# Changing an antibody Fv against a DUF1330 protein

The target is a DUF1330 domain-containing protein from Alphaproteobacteria. The site is mostly helical, with alanines and leucines flanked by polar and charged residues.

Target sequence: MHSAYLIVEIEVKDSQAYKAYTAATPAVVAKYGGEFIVRGGRVDTREGAAPAGRVVVIRFPSYEKARAFYDCEDYAALLALRLSITDSRAFIVEGAD

Starting Fv: VH: QVQLVQSGAEVKKPGSSVKVSCKASGGTIKNPQISWVRQAPGQGLEWMGWILIIINLTNYAQKFQGRVIITADESSNTAYMELNSLKSEDTAVYYCAKLQFIIRRDGKPLHVGGFHIWGQGTMVTVSS VL: DIVLTQTPLSLPVSLGDQASISCRSSQSINPSNPFTYLHWYLQKPGQSPKLLIYKTSNRFSGVPDRFSGSGSGTDFTLKISRVEAEDLGVYFCSQLGRRFITTFGAGTKLELK

In silico complex, binder last:
Amino acid sequence: MHSAYLIVEIEVKDSQAYKAYTAATPAVVAKYGGEFIVRGGRVDTREGAAPAGRVVVIRFPSYEKARAFYDCEDYAALLALRLSITDSRAFIVEGAD
Amino acid sequence: QVQLVQSGAEVKKPGSSVKVSCKASGGTIKNPQISWVRQAPGQGLEWMGWILIIINLTNYAQKFQGRVIITADESSNTAYMELNSLKSEDTAVYYCAKLQFIIRRDGKPLHVGGFHIWGQGTMVTVSS
Amino acid sequence: DIVLTQTPLSLPVSLGDQASISCRSSQSINPSNPFTYLHWYLQKPGQSPKLLIYKTSNRFSGVPDRFSGSGSGTDFTLKISRVEAEDLGVYFCSQLGRRFITTFGAGTKLELK
């Protein structure tokens, strides 16, 4: 079973609400075995357009766990908040391991 | 099915405060968010604000900023709206409502709709 | 905040008529803003509002197919193909924007001639 990665590019539009979002998400991520491996670190763009805003990468133990996290009831309200206070894109990709 | 049951009608004097309760039955109050909407007699709907109970985050309509306080108590499955410094213009029916969140399971994104569950309304009359 | 302007404010009809209600927004709604949505509600006398159409054109559960919503940008329309007595009441358009800031149109009263 391969690890999987939720990758999010985030342009924050409401810093105060975003802090509340970031404070709450680790508990839900942990329920699905997720681990933040990139959380707003420096970006050095080599080709194409730079990622919009912050980059977040969360590693999950499987593709199914990553999808279950994103679709779970505990995340739904937090996801809706993020969508309403950021310009962001997100995708889940299976790892090579 | 979740139902929202609100506290009873109130008569208040100008300058006082009112606190309306909204209790969920048949489900939890905390997901998704709870909004408060009012309607003066013969008038339209006016959004007042919301609370995301899971993170205790609120957002208020600019008109009510500084006068409205929206709270929740997860242990009693109840949300509250408090309106201070009441005026005769605050005479209205006050509703709580839940925003529709549809969680997609096959990799499709979260689907956010309108207010699909409303409380029965609480009449607040402000008069001398 | 987005201002929603409904026309007409009063719409007298006979049963069986086609009815059309307009909602115009002060700013463009969708498709480049994935969190901004235009919705329609019906409020019958003495009742709470009920969701009728969400995200411009999607009928909520239990809503008859004689109701349809359409539009894009700033101009949105609710149509009733054949008005029935149970359709009488006040119709509100509504939008949900950034930070779930919500606004409502002033309402359109659908009433018998």
């Amino acid at each position: 079973m391969h690890s999987a990665y939720l990758i999010v590019e985030i342009e924050v539009k409401d810093s105060q609400a975003y802090k509340a979002y970031t404070a709450a998400t680790p508990a839900v991520v942990a329920k699905y075995g997720g681990e933040f491996i990139v959380r707003g670190g420096r970006v050095d763009t080599r080709e194409g357009a730079a990622p919009a805003g912050r980059v977040v990468v969360i590693r999950f133990p499987s593709y199914e766990k990553a999808r279950a996290f994103y679709d779970c009831e505990d995340y739904a309200a937090l996801l809706a908040l993020r969508l309403s206070i950021t310009d962001s894109r997100a995708f889940i990709v299976e790892g090579a391991d | 099915q979740v139902q929202l049951v609100q506290s009873g009608a109130e008569v208040k004097k100008p300058g006082s405060s009112v606190k309306v309760s909204c209790k969920a039955s048949g489900g939890t109050i905390k997901n998704p968010q709870i909004s408060w909407v009012r309607q003066a007699p013969g008038q339209g709907l006016e959004w007042m604000g919301w609370i995301l109970i899971i993170i205790n985050l609120t957002n208020y309509a600019q008109k009510f900023q500084g006068r409205v306080i929206i709270t929740a108590d997860e242990s009693s499955n109840t949300a509250y709206m408090e309106l201070n410094s009441l005026k005769s213009e605050d005479t209205a029916v006050y509703y709580c409502a839940k925003l529709q969140f549809i969680i997609r399971r096959d990799g499709k994104p979260l689907h956010v709709g309108g207010f699909h569950i409303w409380g029965q309304g609480t009449m607040v009359t402000v008069s001398s | 905040d987005i201002v929603l302007t409904q026309t007409p404010l009063s719409l007298p009809v006979s049963l069986g008529d086609q009815a059309s209600i307009s909602c115009r927004s002060s700013q463009s709604i969708n498709p480049s803003n994935p969190f901004t949505y235009l919705h329609w509600y019906l409020q019958k006398p003495g009742q709470s509002p009920k969701l009728l159409i969400y995200k411009t054109s999607n009928r909520f559960s239990g809503v008859p197919d004689r109701f349809s919503g359409s539009g894009s940008g700033t101009d949105f329309t609710l149509k009733i193909s054949r008005v029935e007595a149970e359709d009488l009441g006040v119709y509100f358009c509504s939008q949900l924007g950034r930070r779930f800031i919500t606004t409502f149109g002033a309402g359109t009263k659908l009433e018998l001639k």

All structures and binding outcomes here come from computation rather than measurement. Numbering runs sequentially along each chain, not by an antibody scheme.

At the outset, heavy-chain CDR-H2 lies against target A17, A20, L78 and L81, and CDR-H3 covers target D71, E73, A76, A77, L79 and A80. The light chain reaches target D14, A80, L81, L83, S84 and D87. Each mutant is made from, and compared with, the best design so far.

## Heavy-chain L52I + D106S

Heavy-chain L52 rests on target L81, and D106 grazes target R67. The predicted change in binding is essentially nil, so neither change is kept. I52 still meets L81, as suits a similarly greasy isomer, while S106 has no stable contact. The brush with R67 probably contributes little.

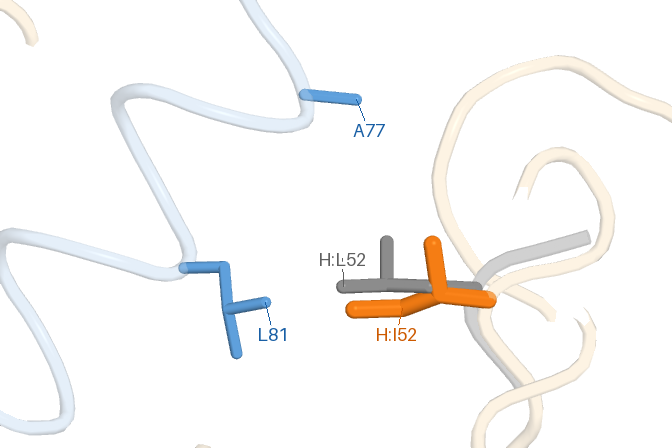
Heavy-chain L52I with target A77 and L81, showing the old side chain in gray, the new one in orange and target residues in blue. Here and below, any dashes link polar atoms that lie close in one sampled model; only those that persist from model to model count as bonds in the text.

## Heavy-chain L52I + light-chain F100S

Heavy-chain L52 sits on target L81, and light-chain F100 covers target A80, L81 and S84. This mutant is predicted to match the best design so far and is set aside. I52 only skims A77 and L81, and S100 only skims S84. Heavy-chain N31 gains a hydrogen bond to target D74 and contact with E73, which may offset the lost aromatic packing.

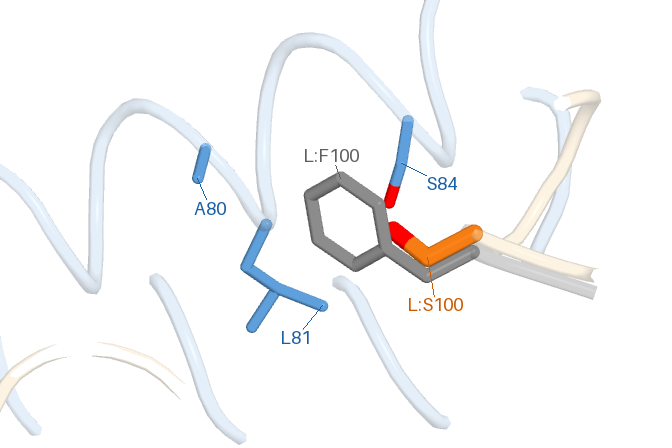
Light-chain F100S with target A80, L81 and S84.

## Heavy-chain L57S + R105I

Heavy-chain L57 touches target A17, A20 and L81, while R105 brushes target R67 and D71. The predicted effect on binding is neutral, and the starting design stays. S57 keeps just a glancing contact with A20, and I105 has no lasting partner. Neither original side chain seems essential here.

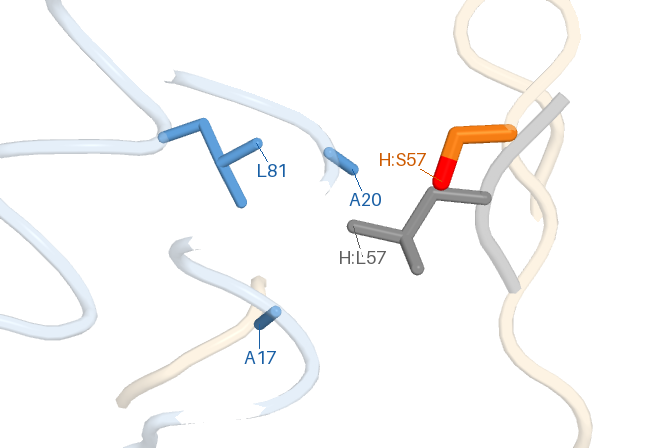
Heavy-chain L57S with target A17, A20 and L81.

## Heavy-chain F101S + L110I + light-chain R98Y

Heavy-chain F101 covers target A76, A77 and A80, and L110 covers A76, L79 and A80. Light-chain R98 forms a salt bridge with target D87. Predicted binding decreases, and the mutant is dropped. The complex cannot be placed reliably, so its contacts are unreadable. Losing both a ring and a charge pair could be costly, but no single change can be blamed.

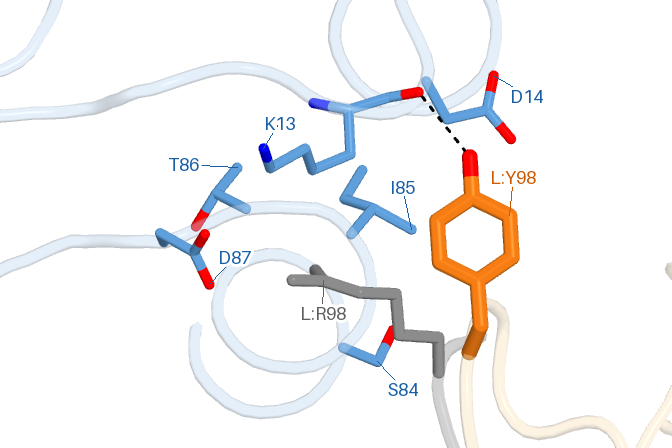
Light-chain R98Y with target K13, D14, S84, I85, T86 and D87.

## Heavy-chain P32Y + L57Y

Heavy-chain P32 makes no stable target contact, and L57 touches target A17, A20 and L81. The pair is a large predicted improvement and becomes the best design so far. Y57 lies along Q16, A17 and A20, where small alanines plausibly leave room for a flat ring. Heavy-chain N31 gains a hydrogen bond to target D74, and I54 reaches target L78. Y32 has no stable contact but might reshape CDR-H1, so either tyrosine could be responsible.

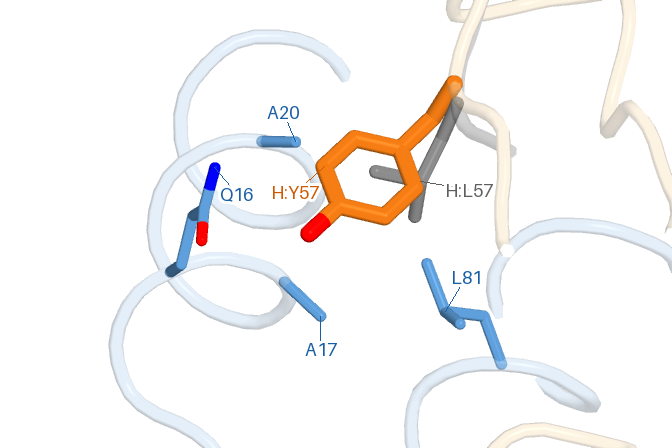
Heavy-chain L57Y with target Q16, A17, A20 and L81.

## Heavy-chain R104K + light-chain R99Q

Heavy-chain R104 grazes target D71. Light-chain R99 lies against target D14 and makes a backbone-to-backbone hydrogen bond with target S84. The predicted effect is negative, so both arginines stay. K104 still grazes D71, while Q99 keeps the backbone bond and hydrogen-bonds to D14. With so much preserved, the contacts do not clearly explain the loss.

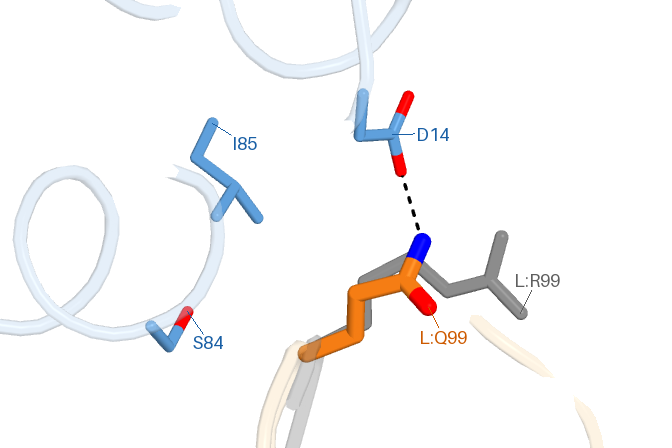
Light-chain R99Q with target D14, S84 and I85.

## Heavy-chain N31L + light-chain F100M

Heavy-chain N31 hydrogen-bonds to target D74, and light-chain F100 covers target A80, L81 and S84. Predicted binding increases, and both changes are carried forward. L31 trades the hydrogen bond for packing against target E73, which heavy-chain I103 now touches too. M100 retains A80 and L81. Flexible methionine may settle well on this nonpolar patch, though its share of the gain is unknown.

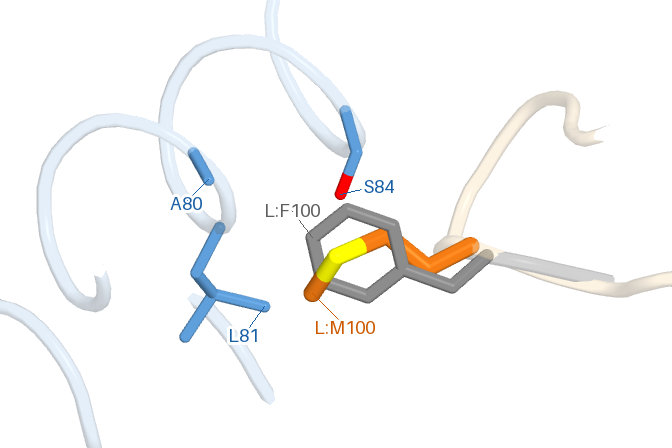
Light-chain F100M with target A80, L81 and S84.

## Heavy-chain P109M + light-chain M100Q

Heavy-chain P109 skims target Y70 and L83, and light-chain M100 rests on target A80 and L81. The prediction is a regression from the best design so far, which stands. M109 finds no stable partner, and Q100 only brushes A80, L81 and S84. An amide may suit this patch less well than methionine, but losing the proline could also loosen CDR-H3.

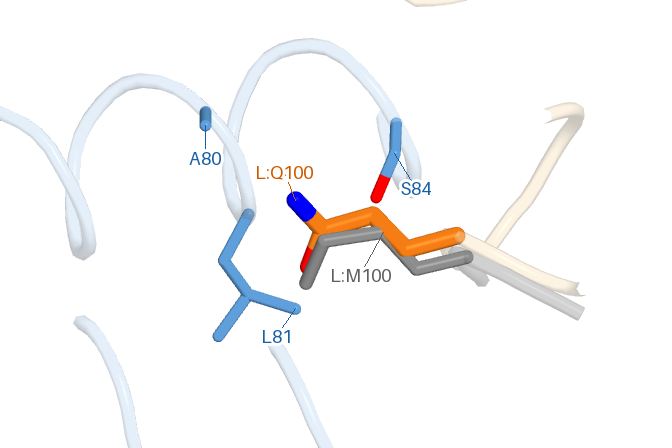
Light-chain M100Q with target A80, L81 and S84.

## Heavy-chain H111I

Heavy-chain H111, in CDR-H3, has no consistent contact with the target. The predicted effect of H111I is positive, and it is kept. I111 has no such contact either, so the interface does not explain the gain. A β-branched residue might steady the loop beside L110, but that is conjecture.

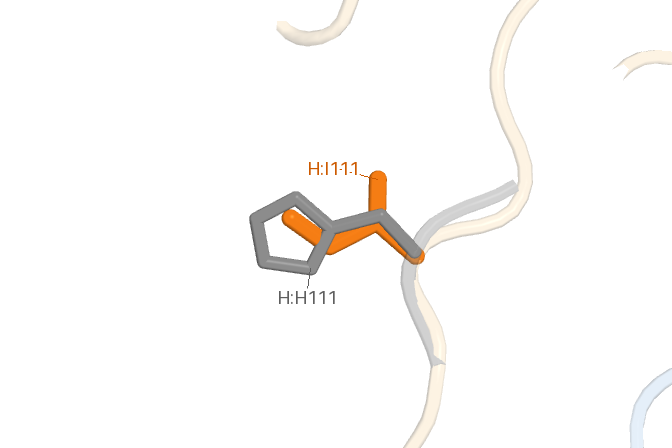
Heavy-chain H111I, with no target residue close enough to draw.

## Heavy-chain F101K + K108R + light-chain F35Y

Heavy-chain F101 covers target A76, A77 and A80, and K108 grazes target Y70. Light-chain F35 lies on target L83 and S84. Predicted binding falls sharply, and nothing is kept. K101 and Y35 retain the old partners, while R108 has none that lasts. Lysine reaches the alanines, but they offer nothing to balance its charge, a likely penalty.

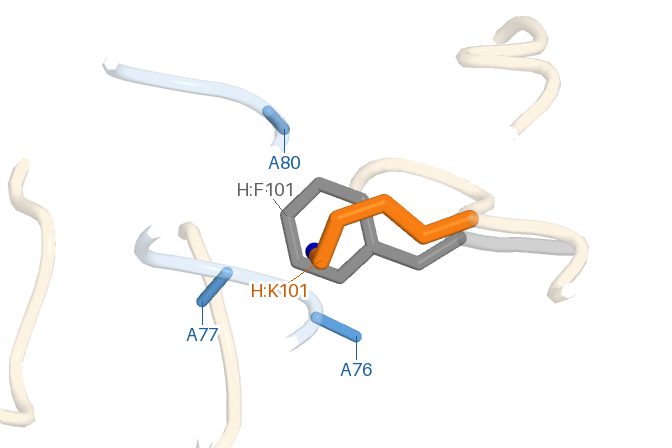
Heavy-chain F101K with target A76, A77 and A80.

## Heavy-chain F101K + K108R

Here heavy-chain F101, on the same target alanines, and K108, near target Y70, change while light-chain F35 stays. This is a large predicted regression and is discarded, so the drop does not require F35Y. K101 leaves the alanines and merely grazes target E73, and R108 again lacks a partner. Heavy-chain I103 loses target D71, and light-chain R99 loses its packing with target D14 and I85. F101K is the likelier cause, although it is not separated from K108R.

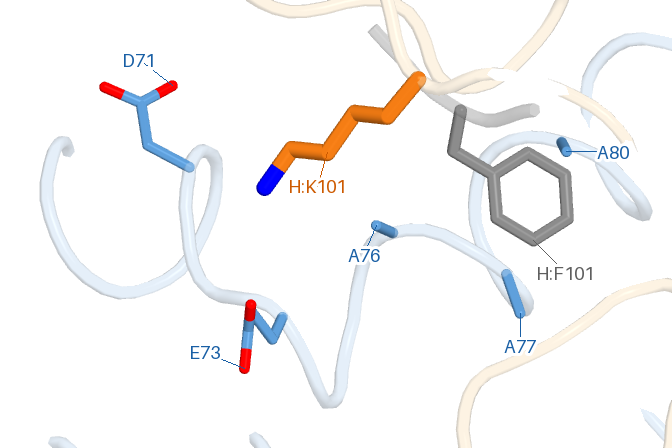
Heavy-chain F101K with target D71, E73, A76, A77 and A80.

## Heavy-chain K30R + L52I + I55A

Heavy-chain K30 has no stable target contact, L52 touches target A77 and L81, and I55 rests on target A20. The predicted effect is positive, and all three are carried forward. R30 still has no partner, I52 keeps L81, and A55 lightly touches A20, A24, L78 and L81. Heavy-chain L31 gains target D74. A smaller residue at 55 may let CDR-H2 settle against the helices. Earlier mutants containing L52I were neutral, but none of these changes is isolated.

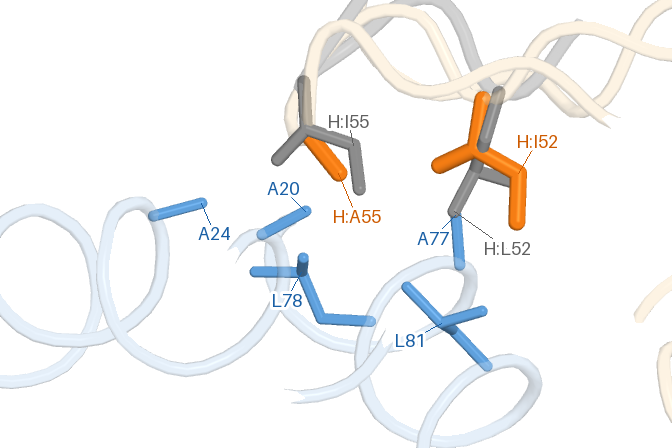
Heavy-chain I55A and L52I with target A20, A24, A77, L78 and L81.

## Heavy-chain R105N + light-chain M100N

Heavy-chain R105 now lies against target D71, and light-chain M100 covers target A80, L81 and S84. Predicted binding decreases steeply, and the mutant is dropped. N105 has no stable contact, and N100 keeps only S84. Uncovering A80 and L81 while removing a positive charge beside D71 may be too much at once. Isoleucine at heavy-chain 105 and serine at light-chain 100 were tolerated separately in the starting background, so context probably matters.

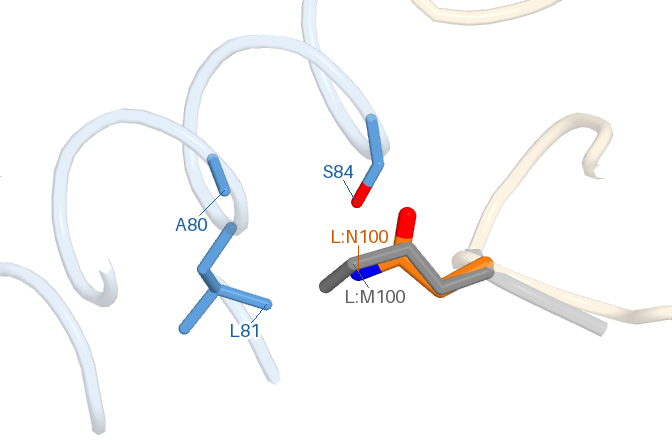
Light-chain M100N with target A80, L81 and S84.

## Heavy-chain I103H

Heavy-chain I103 touches target D71 and E73. I103H is predicted to be level with the best design so far and is not adopted. H103 stays against D71 and hydrogen-bonds to its backbone, but gives up E73, while heavy-chain R105 loses D71. The new bond and lost packing may roughly cancel.

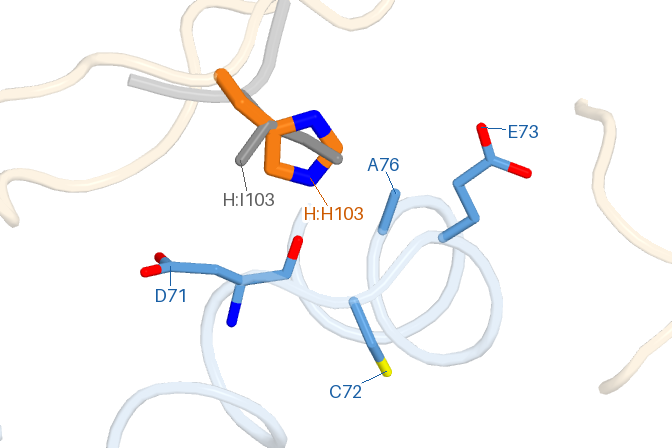
Heavy-chain I103H with target D71, C72, E73 and A76.

## Heavy-chain Y57T + P109A + light-chain M100L

Heavy-chain Y57 lies along target Q16, A17 and A20, and P109 skims target Y70 and L83. Light-chain M100 covers target A80, L81 and S84. The predicted effect is neutral, so the design stays as it is. T57 holds only A20, A109 keeps proline's light contacts, and L100 retains A80 and S84. Leucine seems an adequate nonpolar stand-in, and the ring at 57 looks dispensable in this combination.

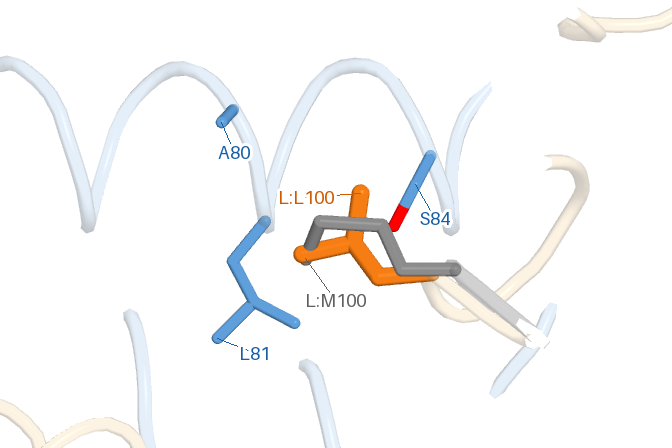
Light-chain M100L with target A80, L81 and S84.

## Heavy-chain A55V + Y57H + F101W

Heavy-chain A55 lightly touches target A20, A24, L78 and L81. Y57 covers target Q16, A17 and A20, and F101 covers target A76, A77 and A80. Predicted binding drops heavily, and the changes are discarded. The Fv shifts: V55 meets A17, H57 moves to D14 and I85 with a hydrogen bond to D14, and W101 lands on A76, L79 and L83. Heavy-chain I103 and R105 lose their hold on the target's acidic edge. Extra bulk at 101 or 55 may force the move.

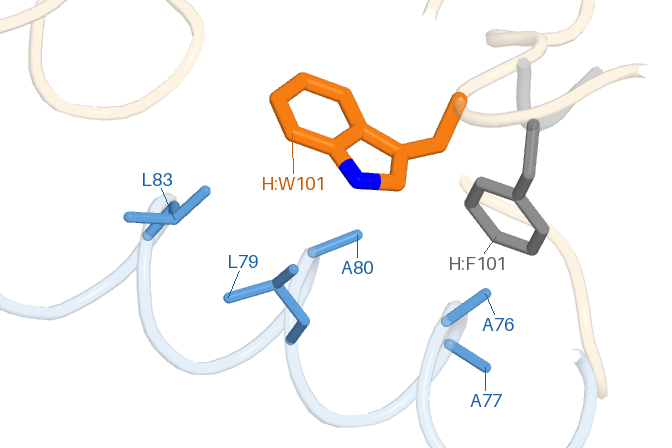
Heavy-chain F101W with target A76, A77, L79, A80 and L83.

## Light-chain P34A + R99F

Light-chain P34 has no stable target contact. R99 touches target D14 and I85, forms a salt bridge with D14 and bonds backbone to backbone with S84. The prediction shows no real change from the best design so far, which is retained. A34 also lacks a partner, while F99 lies against K13, D14 and I85 and keeps the backbone bond. Broader packing may replace the salt bridge, something glutamine perhaps could not supply.

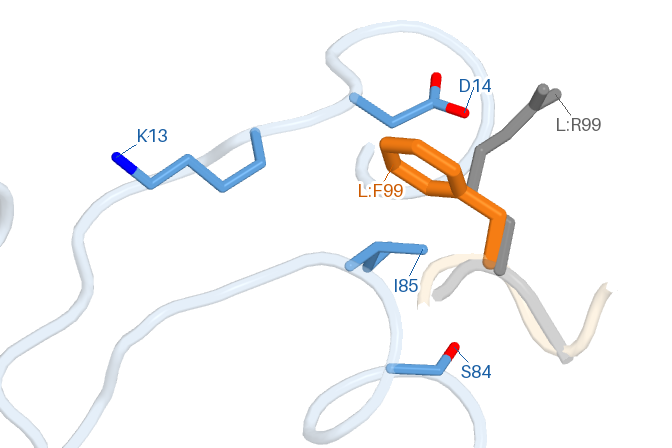
Light-chain R99F with target K13, D14, S84 and I85.

## The overall best design

The best design carries heavy-chain K30R + N31L + P32Y + L52I + I55A + L57Y + H111I and light-chain F100M. It is predicted to bind far better than the start, with a confidently modelled interface.

Final Fv: VH: QVQLVQSGAEVKKPGSSVKVSCKASGGTIRLYQISWVRQAPGQGLEWMGWIIIIANYTNYAQKFQGRVIITADESSNTAYMELNSLKSEDTAVYYCAKLQFIIRRDGKPLIVGGFHIWGQGTMVTVSS VL: DIVLTQTPLSLPVSLGDQASISCRSSQSINPSNPFTYLHWYLQKPGQSPKLLIYKTSNRFSGVPDRFSGSGSGTDFTLKISRVEAEDLGVYFCSQLGRRMITTFGAGTKLELK

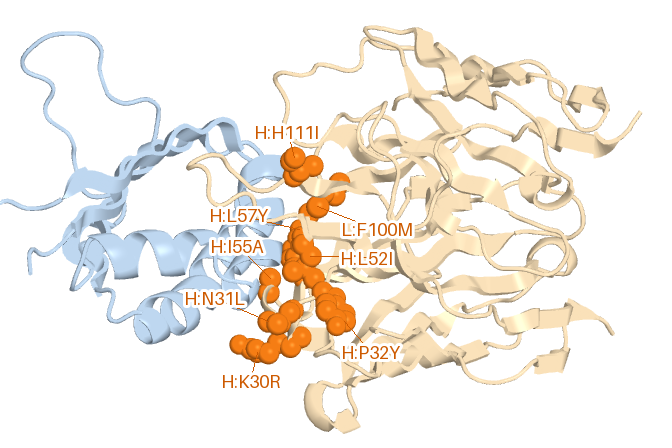
The final complex, with the target in pale blue, the binder in pale orange and side chains that differ from the start as orange spheres.

## What this target wants

The predictions favor nonpolar cover over the helical face from target A76 to S84. Heavy-chain F101 sits on A76, A77 and A80, with L110 on A76 and L79. Heavy-chain W50 and I52 meet L81, and I54 meets L78. Light-chain F35 covers A80, L83 and S84, while light-chain 100 does well as methionine, or leucine, beside A80.

The edges appear more forgiving. Heavy-chain 57, by target A20, accepts tyrosine or smaller residues, and alanine suits 55. Along target D71, E73 and D74, the favored design places heavy-chain L31, I103 and R105, with histidine tolerated at 103. Light-chain 99 keeps its backbone bond to target S84 and accepts arginine or phenylalanine against D14 and I85. Heavy-chain I111 is favored despite having no stable target contact.

The predictions argue against serine, lysine or tryptophan at heavy-chain 101, and against amide side chains at light-chain 99 and 100. Each was tried alongside other changes, so these are cautions rather than isolated effects.